# Variants of an antibody Fv against a RelE/ParE-family toxin

Target, a type II toxin-antitoxin system RelE/ParE family toxin from Alphaproteobacteria: MQVIFTPRALQHIENLHAYLTDQASELTADRYVGRIVAYCQRLDVFPLRGTRRDDIIPGLRIIGFEHRVNIAFIATAETVLIEGVFYGGQDYEASFREPE
Starting antibody, heavy then light variable domain: VH: EVQLQQSGPELVKPGASVKVSCKASGYNFDEQIFYWVKQNHGESLEWIAYIFEYDDHTFYNQKFQGKATVTLDKSSSTAFMHLNSLTSEDSAVYYCARDYAYHLFWGQGTLVTVSA VL: QAVVTQESALTTSPGETVTLTCRSSTGAITEDNEPNWVQEKPDHLFSGLIGVNNSRAPGVPARFSGSLTGDKAVLTITGAQTEDEAIYFCALVLGNALVFGGGTKLTVL

Backbone model:
């Protein structure tokens, strides 16, 4: 099973990295982003985790990471697709209503 | 089970260069960080540099800028540190350390001795 | 620039609770500094004890715990044992650097 990040999810990671660098430090941001990416890469082990949100995107699941981040993903038989990475109280529903 | 295996000790003359390797085994890349650390004679620890596995960017302690160069070979899960223009002040034990999940894992150290 | 300060030496006895401290010259230590605690045993054997969010590394005994107290990071050994005799370093993320303290030599008599 392969884990793939969408262009939108990659942009979310870049934005989070910039935010954390500004709020804390560059190394803190690198360490946190590294943990998020590592966590996403392990979602293929238990792909049925998280809360289903088929009302937003068919097959969408939301799972929390370290109580500060929500990860949006879709799992198929062959692929875990990371749709987005959202920090704190960000409105991920609004993000998915926008064109990619 | 989780291991960082460093290359063996180096005995070299002033002005020479050395390349220290650090091979990760027991787990795959997880897009985190390799660190390089010098342990001085007084047993103090000094950070040299890090390389971020996600995009390979690096940061150096200003003291080691121009002295050390760090690289990563993802295909072999091996990190490298090159030290140039060695002097007796570079004689030390050099460690790699790696983030894995929430913790640091350490190599066994590489003794570098610079002697005329 | 930034200096990370630890006690140079502490002595304890088997069964006692001992507390090691770590301070930063830059100010109060917070979760964003991600304190790490590292043990050095003889022959330069380094092992991570405590990592991000004060999590205990795999295989580390439960008697070791990390916390943030006041302005400092703290390592507590509850019921010290003779094999805990070692040098303990804290490491803090400060800017783009991992900054080590000078280390605390713990003697268990």
């Amino acid at each position: 099973m392969q884990v793939i990040f969408t262009p939108r999810a990659l942009q979310h990671i870049e934005n989070l990295h910039a935010y954390l660098t500004d709020q804390a430090s560059e190394l803190t941001a690198d360490r946190y982003v590294g943990r998020i990416v590592a966590y996403c890469q392990r979602l293929d082990v238990f792909p049925l985790r998280g809360t289903r949100r088929d009302d937003i995107i068919p097959g969408l699941r939301i799972i929390g990471f370290e109580h500060r981040v929500n990860i949006a993903f879709i799992a198929t038989a062959e692929t875990v697709l990371i749709e987005g990475v959202f920090y704190g109280g960000q409105d991920y529903e609004a993000s998915f209503r926008e064109p990619e | 089970e989780v291991q960082l295996q460093q290359s063996g000790p180096e005995l070299v003359k002033p002005g020479a260069s050395v390349k220290v390797s650090c091979k990760a085994s027991g787990y795959n890349f997880d897009e985190q960080i390799f660190y390089w650390v010098k342990q001085n004679h007084g047993e103090s620890l000094e950070w040299i540099a890090y390389i971020f596995e996600y995009d390979d960017h690096t940061f150096y302690n200003q003291k080691f800028q121009g002295k050390a160069t760090v690289t990563l070979d993802k295909s072999s899960s091996t990190a490298f540190m090159h030290l140039n223009s060695l002097t007796s002040e570079d004689s030390a034990v050099y460690y790699c350390a790696r983030d894995y999940a929430y913790h640091l894992f350490w190599g066994q150290g590489t003794l570098v001795t610079v002697s005329a | 620039q930034a200096v990370v300060t630890q006690e140079s030496a502490l002595t304890t006895s088997p069964g006692e609770t001992v507390t090691l401290t770590c301070r930063s010259s830059t100010g109060a230590i917070t979760e964003d500094n991600e304190p790490n605690w590292v043990q050095e045993k003889p022959d330069h054997l380094f092992s991570g004890l405590i990592g991000v969010n004060n999590s205990r590394a795999p295989g580390v005994p439960a008697r070791f715990s990390g916390s943030l107290t006041g302005d400092k990071a703290v390592l507590t050994i509850t019921g010290a044992q003779t094999e805990d005799e070692a040098i303990y370093f804290c490491a803090l993320v400060l800017g783009n650097a991992l900054v080590f303290g000078g280390g605390t030599k713990l003697t268990v008599l």

Such toxins are normally held in check by a partner antitoxin. The site is mostly helical, from Leu10 to His17 and again from Glu26 to Gln41, with Ser25, Phe65 and Glu66 at its edge. It mixes acids (Glu14, Glu26, Asp30, Glu66), bases (Arg31, Arg35) and greasy patches (Leu27, Val33, Val37, Ala38).

Nothing here was tested at the bench: the structures and the effects on binding all come from computation. Antibody residues are numbered sequentially along each chain and always called heavy or light; the other residues named are the toxin's. Each variant is compared with the current lead, the best design so far, and replaces it only if its predicted affinity is higher.

1. The first variant carries one mutation, heavy F59Y in CDR-H2. Phe59 rests its ring against Glu26. Predicted affinity falls sharply, and the starting design remains the current lead. Tyr59 keeps no steady contact with the toxin, and heavy Tyr54 loses Val37. New polar contacts arise elsewhere, including light Asp32 with Arg68, but they do not make up for this. The added hydroxyl may simply suit this spot poorly.

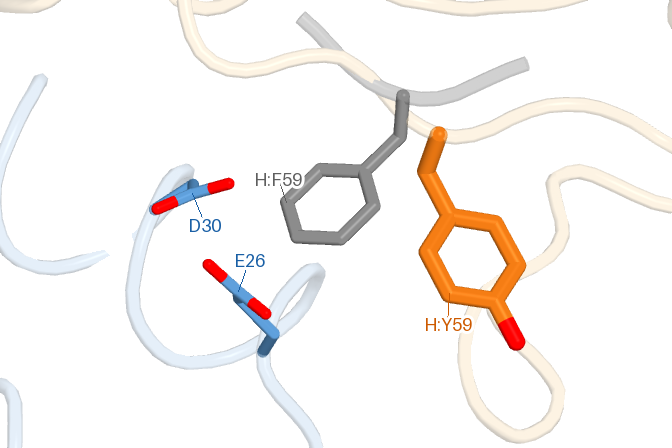
Heavy F59Y beside Glu26 and Asp30, with the old side chain in gray, the new one in orange and the toxin's residues in blue. In every panel, a dashed line is a polar contact in that particular model; the text counts only contacts that most of the models share.

2. Two mutations in CDR-H1 come together, heavy F29S and heavy E31Y. Phe29 has no steady contact, and Glu31 only grazes Gly34 and Val37. Predicted affinity rises, so both mutations are carried forward. Tyr31 now lies against Val33 and Val37, while Ser29 makes only slight contact with Val37 and Gln41. An aromatic ring probably suits this greasy patch better than a charged acid, though the pair is not tested separately.

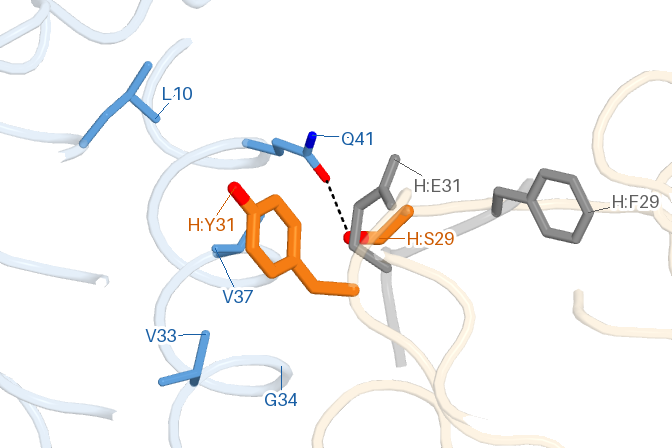
Heavy E31Y and F29S near Leu10, Val33, Gly34, Val37 and Gln41.

3. This variant combines heavy I33M (CDR-H1) with light D32Q (CDR-L1) and light V52R (CDR-L2). Ile33 sits against Asp30 and Arg31, Asp32 brushes Thr28, and Val52 covers Arg35. Predicted affinity falls sharply; the current lead stands. None of the three new side chains is placed reliably, so the contacts cannot explain the drop. One possible factor is that Arg52 brings positive charge toward Arg35.

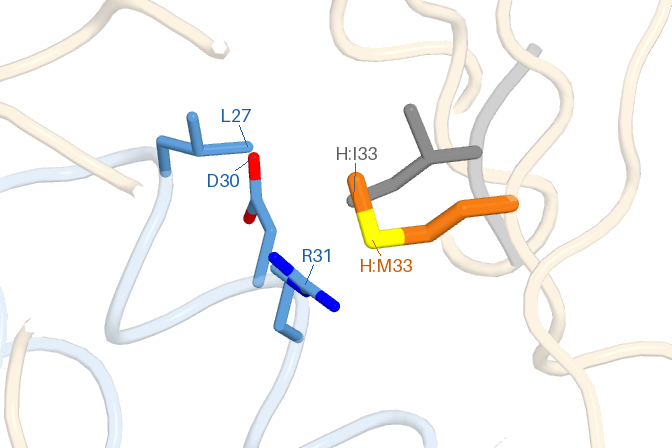
Heavy I33M near Leu27, Asp30 and Arg31.

4. Next is heavy H57R, in CDR-H2. His57 hydrogen-bonds to Glu26 and Asp30 and also rests on Glu26. With arginine there, predicted affinity drops steeply, and histidine stays. Yet Arg57 forms salt bridges with both acids, so the contacts alone do not account for the loss. Arginine's longer, more flexible side chain may cost more to hold in place than the charge pairing returns.

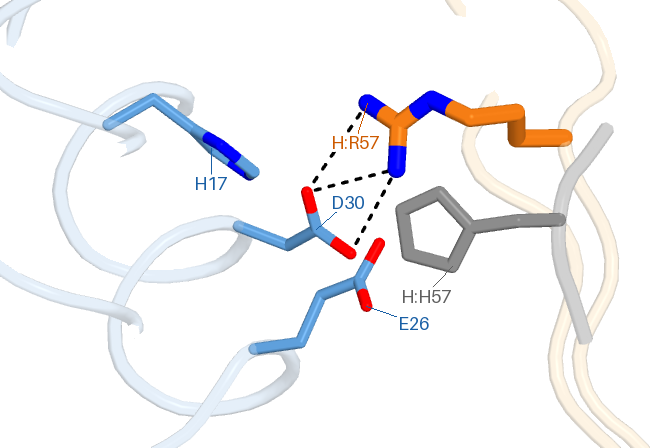
Heavy H57R near His17, Glu26 and Asp30.

5. Heavy Y54H, also in CDR-H2, is tried alone. In the current lead, Tyr54 does little more than graze Glu14. The predicted affinity rises, and His54 joins the lead. It hydrogen-bonds to Glu14, which probably explains the gain: a small polar ring can answer an acid that tyrosine was hardly using.

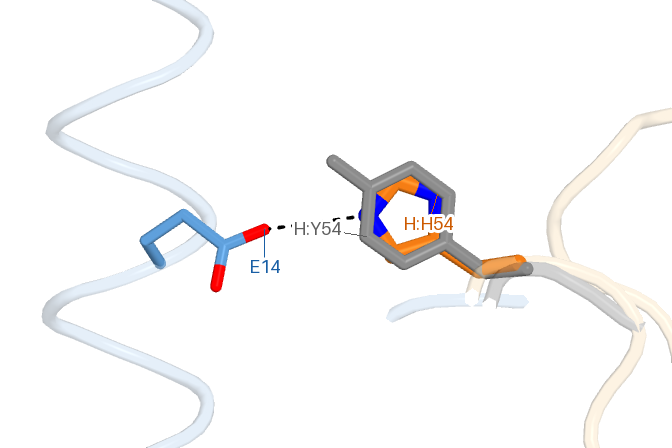
Heavy Y54H near Glu14.

6. Heavy H57R returns, now alongside His54. As before, His57 bonds to Glu26 and Asp30 and rests on Glu26. Predicted affinity falls again, and the current lead is kept. Arg57 pairs with both acids, still touches Glu26 and adds a hydrogen bond to His17. More contacts, then, but no predicted benefit, which again fits a cost in pinning down a long side chain.

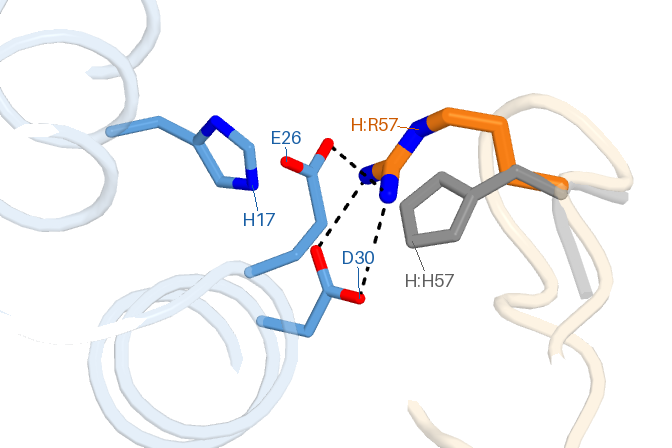
Heavy H57R near His17, Glu26 and Asp30, in the background that carries His54.

7. Two heavy-chain mutations are paired here, I33V (CDR-H1) and Y50L (CDR-H2). Ile33 lies against Asp30 and Arg31; Tyr50 covers Leu27 and hydrogen-bonds to Asp30. A sharp fall in predicted affinity follows, and neither mutation is kept. The antibody shifts on the toxin, Val33 has no steady contact, and His54 loses Glu14. Leu50 still covers Leu27 but cannot hydrogen-bond to Asp30, a likely part of the loss.

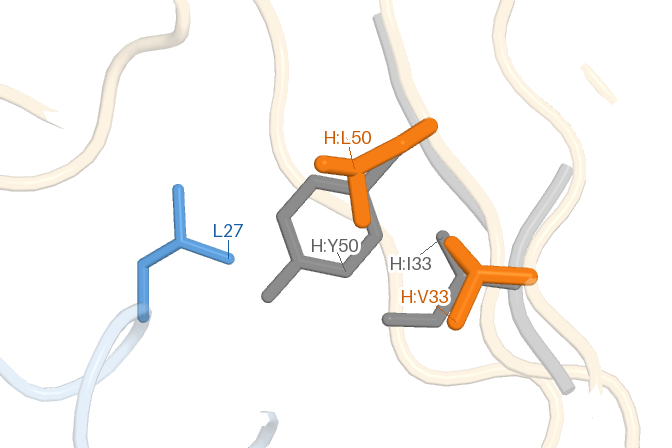
Heavy Y50L and I33V near Leu27, with the old antibody laid onto the new pose.

8. Heavy Y27H (CDR-H1) is combined with light D32A (CDR-L1). Both old residues sit at the margin: Tyr27 skims Ala38 and Arg42, and Asp32 skims Thr28 and Arg68. Predicted affinity hardly moves, and the current lead is retained. Neither new residue has a steady contact, and heavy Tyr102 loses Phe65. Side chains that contribute so little can probably be exchanged at little cost.

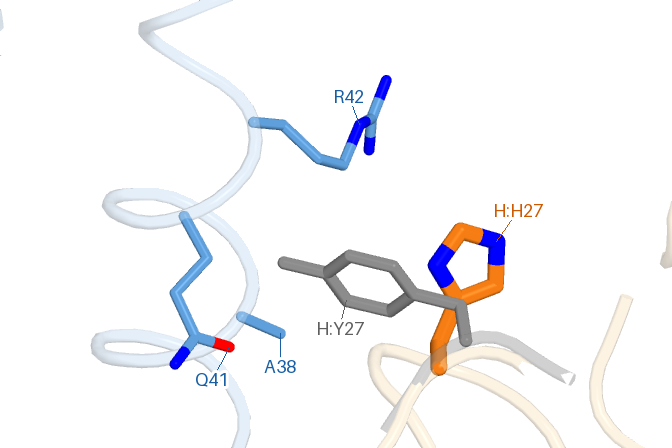
Heavy Y27H near Ala38, Gln41 and Arg42.

9. Heavy Y27H appears again, with heavy S29N (CDR-H1) and heavy A101D (CDR-H3). Tyr27, Ser29 and Ala101 all make only slight contact, Ala101 with Arg35 and Ala38. Predicted affinity is essentially unchanged, so none of the three is adopted. Asn29 now lies against Val37 and Gln41, and Asp101 touches Ala38 and forms a salt bridge with Arg42. Why these extra contacts bring no predicted gain is not clear.

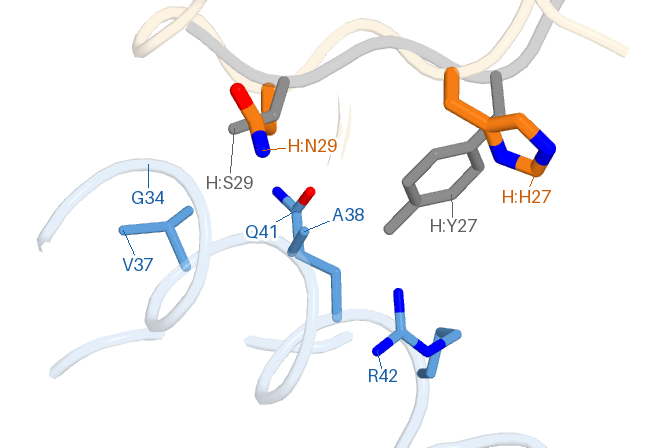
Heavy S29N and Y27H near Gly34, Val37, Ala38, Gln41 and Arg42.

10. Here heavy Y31L (CDR-H1) joins heavy A101D (CDR-H3) and light D32N (CDR-L1). Tyr31 lies against Val33 and Val37, while Ala101 and Asp32 touch the toxin only lightly. Predicted affinity falls sharply, and the current lead holds. Asp101 again pairs with Arg42, and Asn32 gains contacts with Ala24 and Thr28, but Leu31 has no steady contact and His54 loses Glu14. Leucine lacks tyrosine's broad ring, which may matter here, though three changes are mixed.

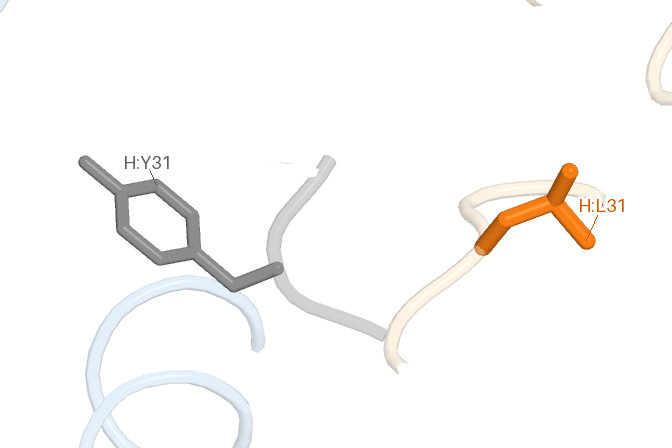
Heavy Y31L, with the old antibody laid onto the new pose; no toxin residue is close enough to be drawn.

11. The next trio is heavy D99E (CDR-H3), light E34V (CDR-L1) and light G95T (CDR-L3). Asp99 forms a salt bridge with Arg31, Glu34 does so with Arg31 and Arg35, and Gly95 hydrogen-bonds to Ser25 through its own backbone. The variant's predicted affinity plunges, leaving the lead unchanged. No new side chain is placed reliably. Valine, being uncharged, cannot replace Glu34's pairing with the arginines, but the share of each mutation is unknown.

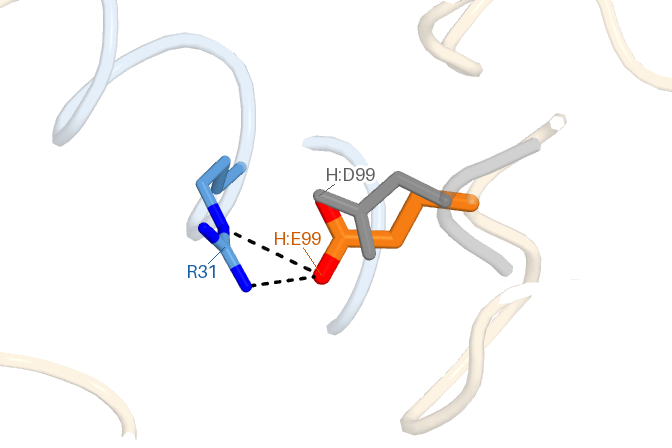
Heavy D99E near Arg31.

12. Heavy F52L (CDR-H2), heavy Y102R (CDR-H3) and light D32G (CDR-L1) are made together. Phe52 rests on Asp30, Tyr102 covers Arg35 and Phe65 and hydrogen-bonds to Glu66, and Asp32 is marginal. Predicted affinity falls sharply; all three are dropped. Leu52 still reaches Asp30, and Arg102 forms a salt bridge with Glu66 but loses Arg35 and Phe65. Placing a positive charge near Arg35 may be part of the problem.

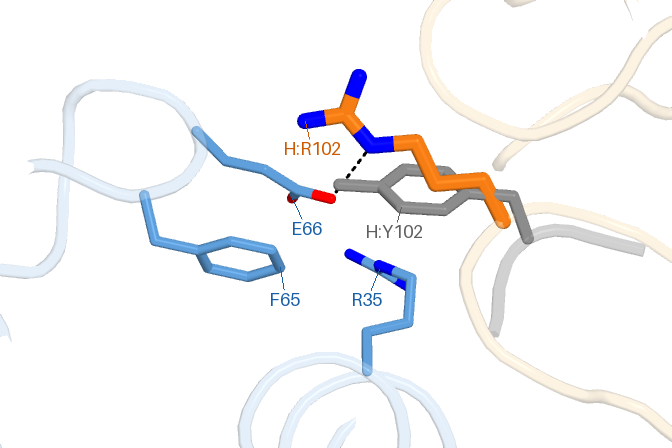
Heavy Y102R near Arg35, Phe65 and Glu66.

13. Heavy Y35R, in CDR-H1, stands alone. Tyr35 covers Leu27 and hydrogen-bonds to Arg31. Predicted affinity falls, and tyrosine stays in the lead. Arg35 of the heavy chain now sits close to the toxin's Arg31, and two positive charges should repel. Heavy Gln32 picks up contacts with Gly34, without rescuing the variant.

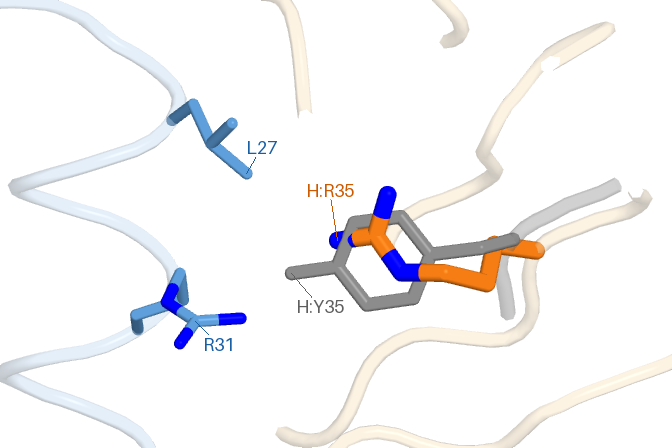
Heavy Y35R near Leu27 and Arg31.

14. Heavy F52H tests CDR-H2 by itself. Phe52 rests against Asp30. Predicted affinity falls sharply, and the current lead keeps its phenylalanine. His52 is not placed reliably, so its contacts offer no explanation. Histidine, like the leucine tried earlier, is smaller than phenylalanine and may fill the space less well.

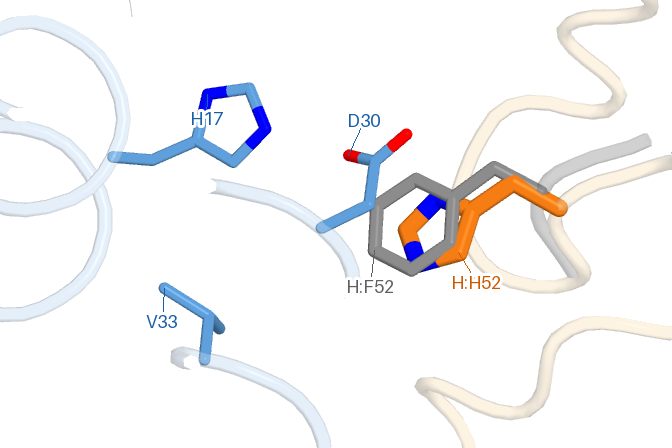
Heavy F52H near His17, Asp30 and Val33.

15. The last variant joins heavy Y35H (CDR-H1), light P35V (CDR-L1) and light V93A (CDR-L3). Tyr35 covers Leu27 and bonds to Arg31, Pro35 has no steady contact, and Val93 lies against Leu27 and Arg31. Predicted affinity rises, and all three are adopted. His35 and Ala93 touch the toxin only slightly, but heavy Tyr100 gains Gly34 and a hydrogen bond to the backbone of Ala38. Smaller side chains at 35 and 93 may let neighbors settle better, though no single mutation can be credited.

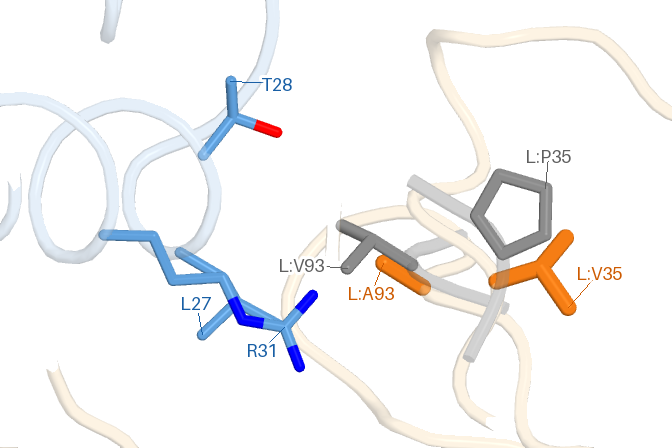
Light V93A and P35V near Leu27, Thr28 and Arg31.

This last variant is the overall best, with a predicted affinity far above that of the starting design. It carries heavy F29S, E31Y, Y35H and Y54H, and light P35V and V93A.

Final antibody, heavy then light variable domain: VH: EVQLQQSGPELVKPGASVKVSCKASGYNSDYQIFHWVKQNHGESLEWIAYIFEHDDHTFYNQKFQGKATVTLDKSSSTAFMHLNSLTSEDSAVYYCARDYAYHLFWGQGTLVTVSA VL: QAVVTQESALTTSPGETVTLTCRSSTGAITEDNEVNWVQEKPDHLFSGLIGVNNSRAPGVPARFSGSLTGDKAVLTITGAQTEDEAIYFCALALGNALVFGGGTKLTVL

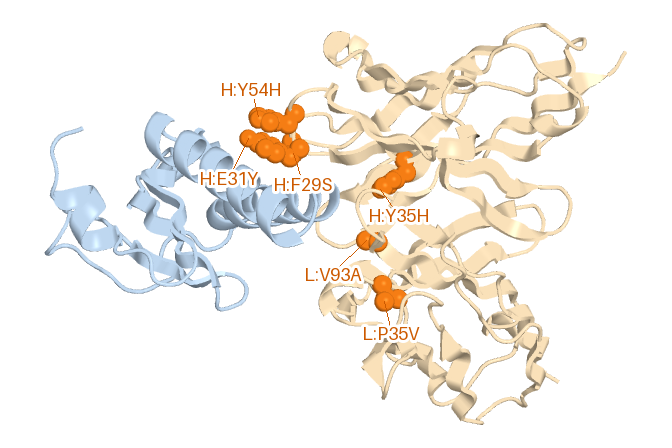
The whole final complex, toxin in pale blue and antibody in pale orange, with the side chains that differ from the start shown as orange spheres.

What does this target want from a binder? The predictions favor polar, well-fitted side chains opposite its acids: heavy His54 at Glu14, and heavy His57 at Glu26 and Asp30. Arginine at 57 loses twice despite its salt bridges, so added charge pairs are no guarantee of a gain.

Aromatic residues carry much of the heavy-chain surface. Phe52 and Phe59 are each preferred over the single replacements tried, histidine and tyrosine. Tyr31 against Val33 and Val37, Tyr50 at Leu27 and Asp30, and Tyr102 at Arg35 and Glu66 also look valuable, but the evidence comes from combined mutations.

Around Arg31 and Arg35, the model favors acids, heavy Asp99 and light Glu34, again on combined evidence. Positive charge is best avoided there, as heavy Y35R suggests most directly. Heavy 35 and light 93 seem to accept smaller side chains, at least together with light P35V. Heavy Tyr27 at the rim looks replaceable, and new contacts there or at heavy 101 have brought no predicted gain.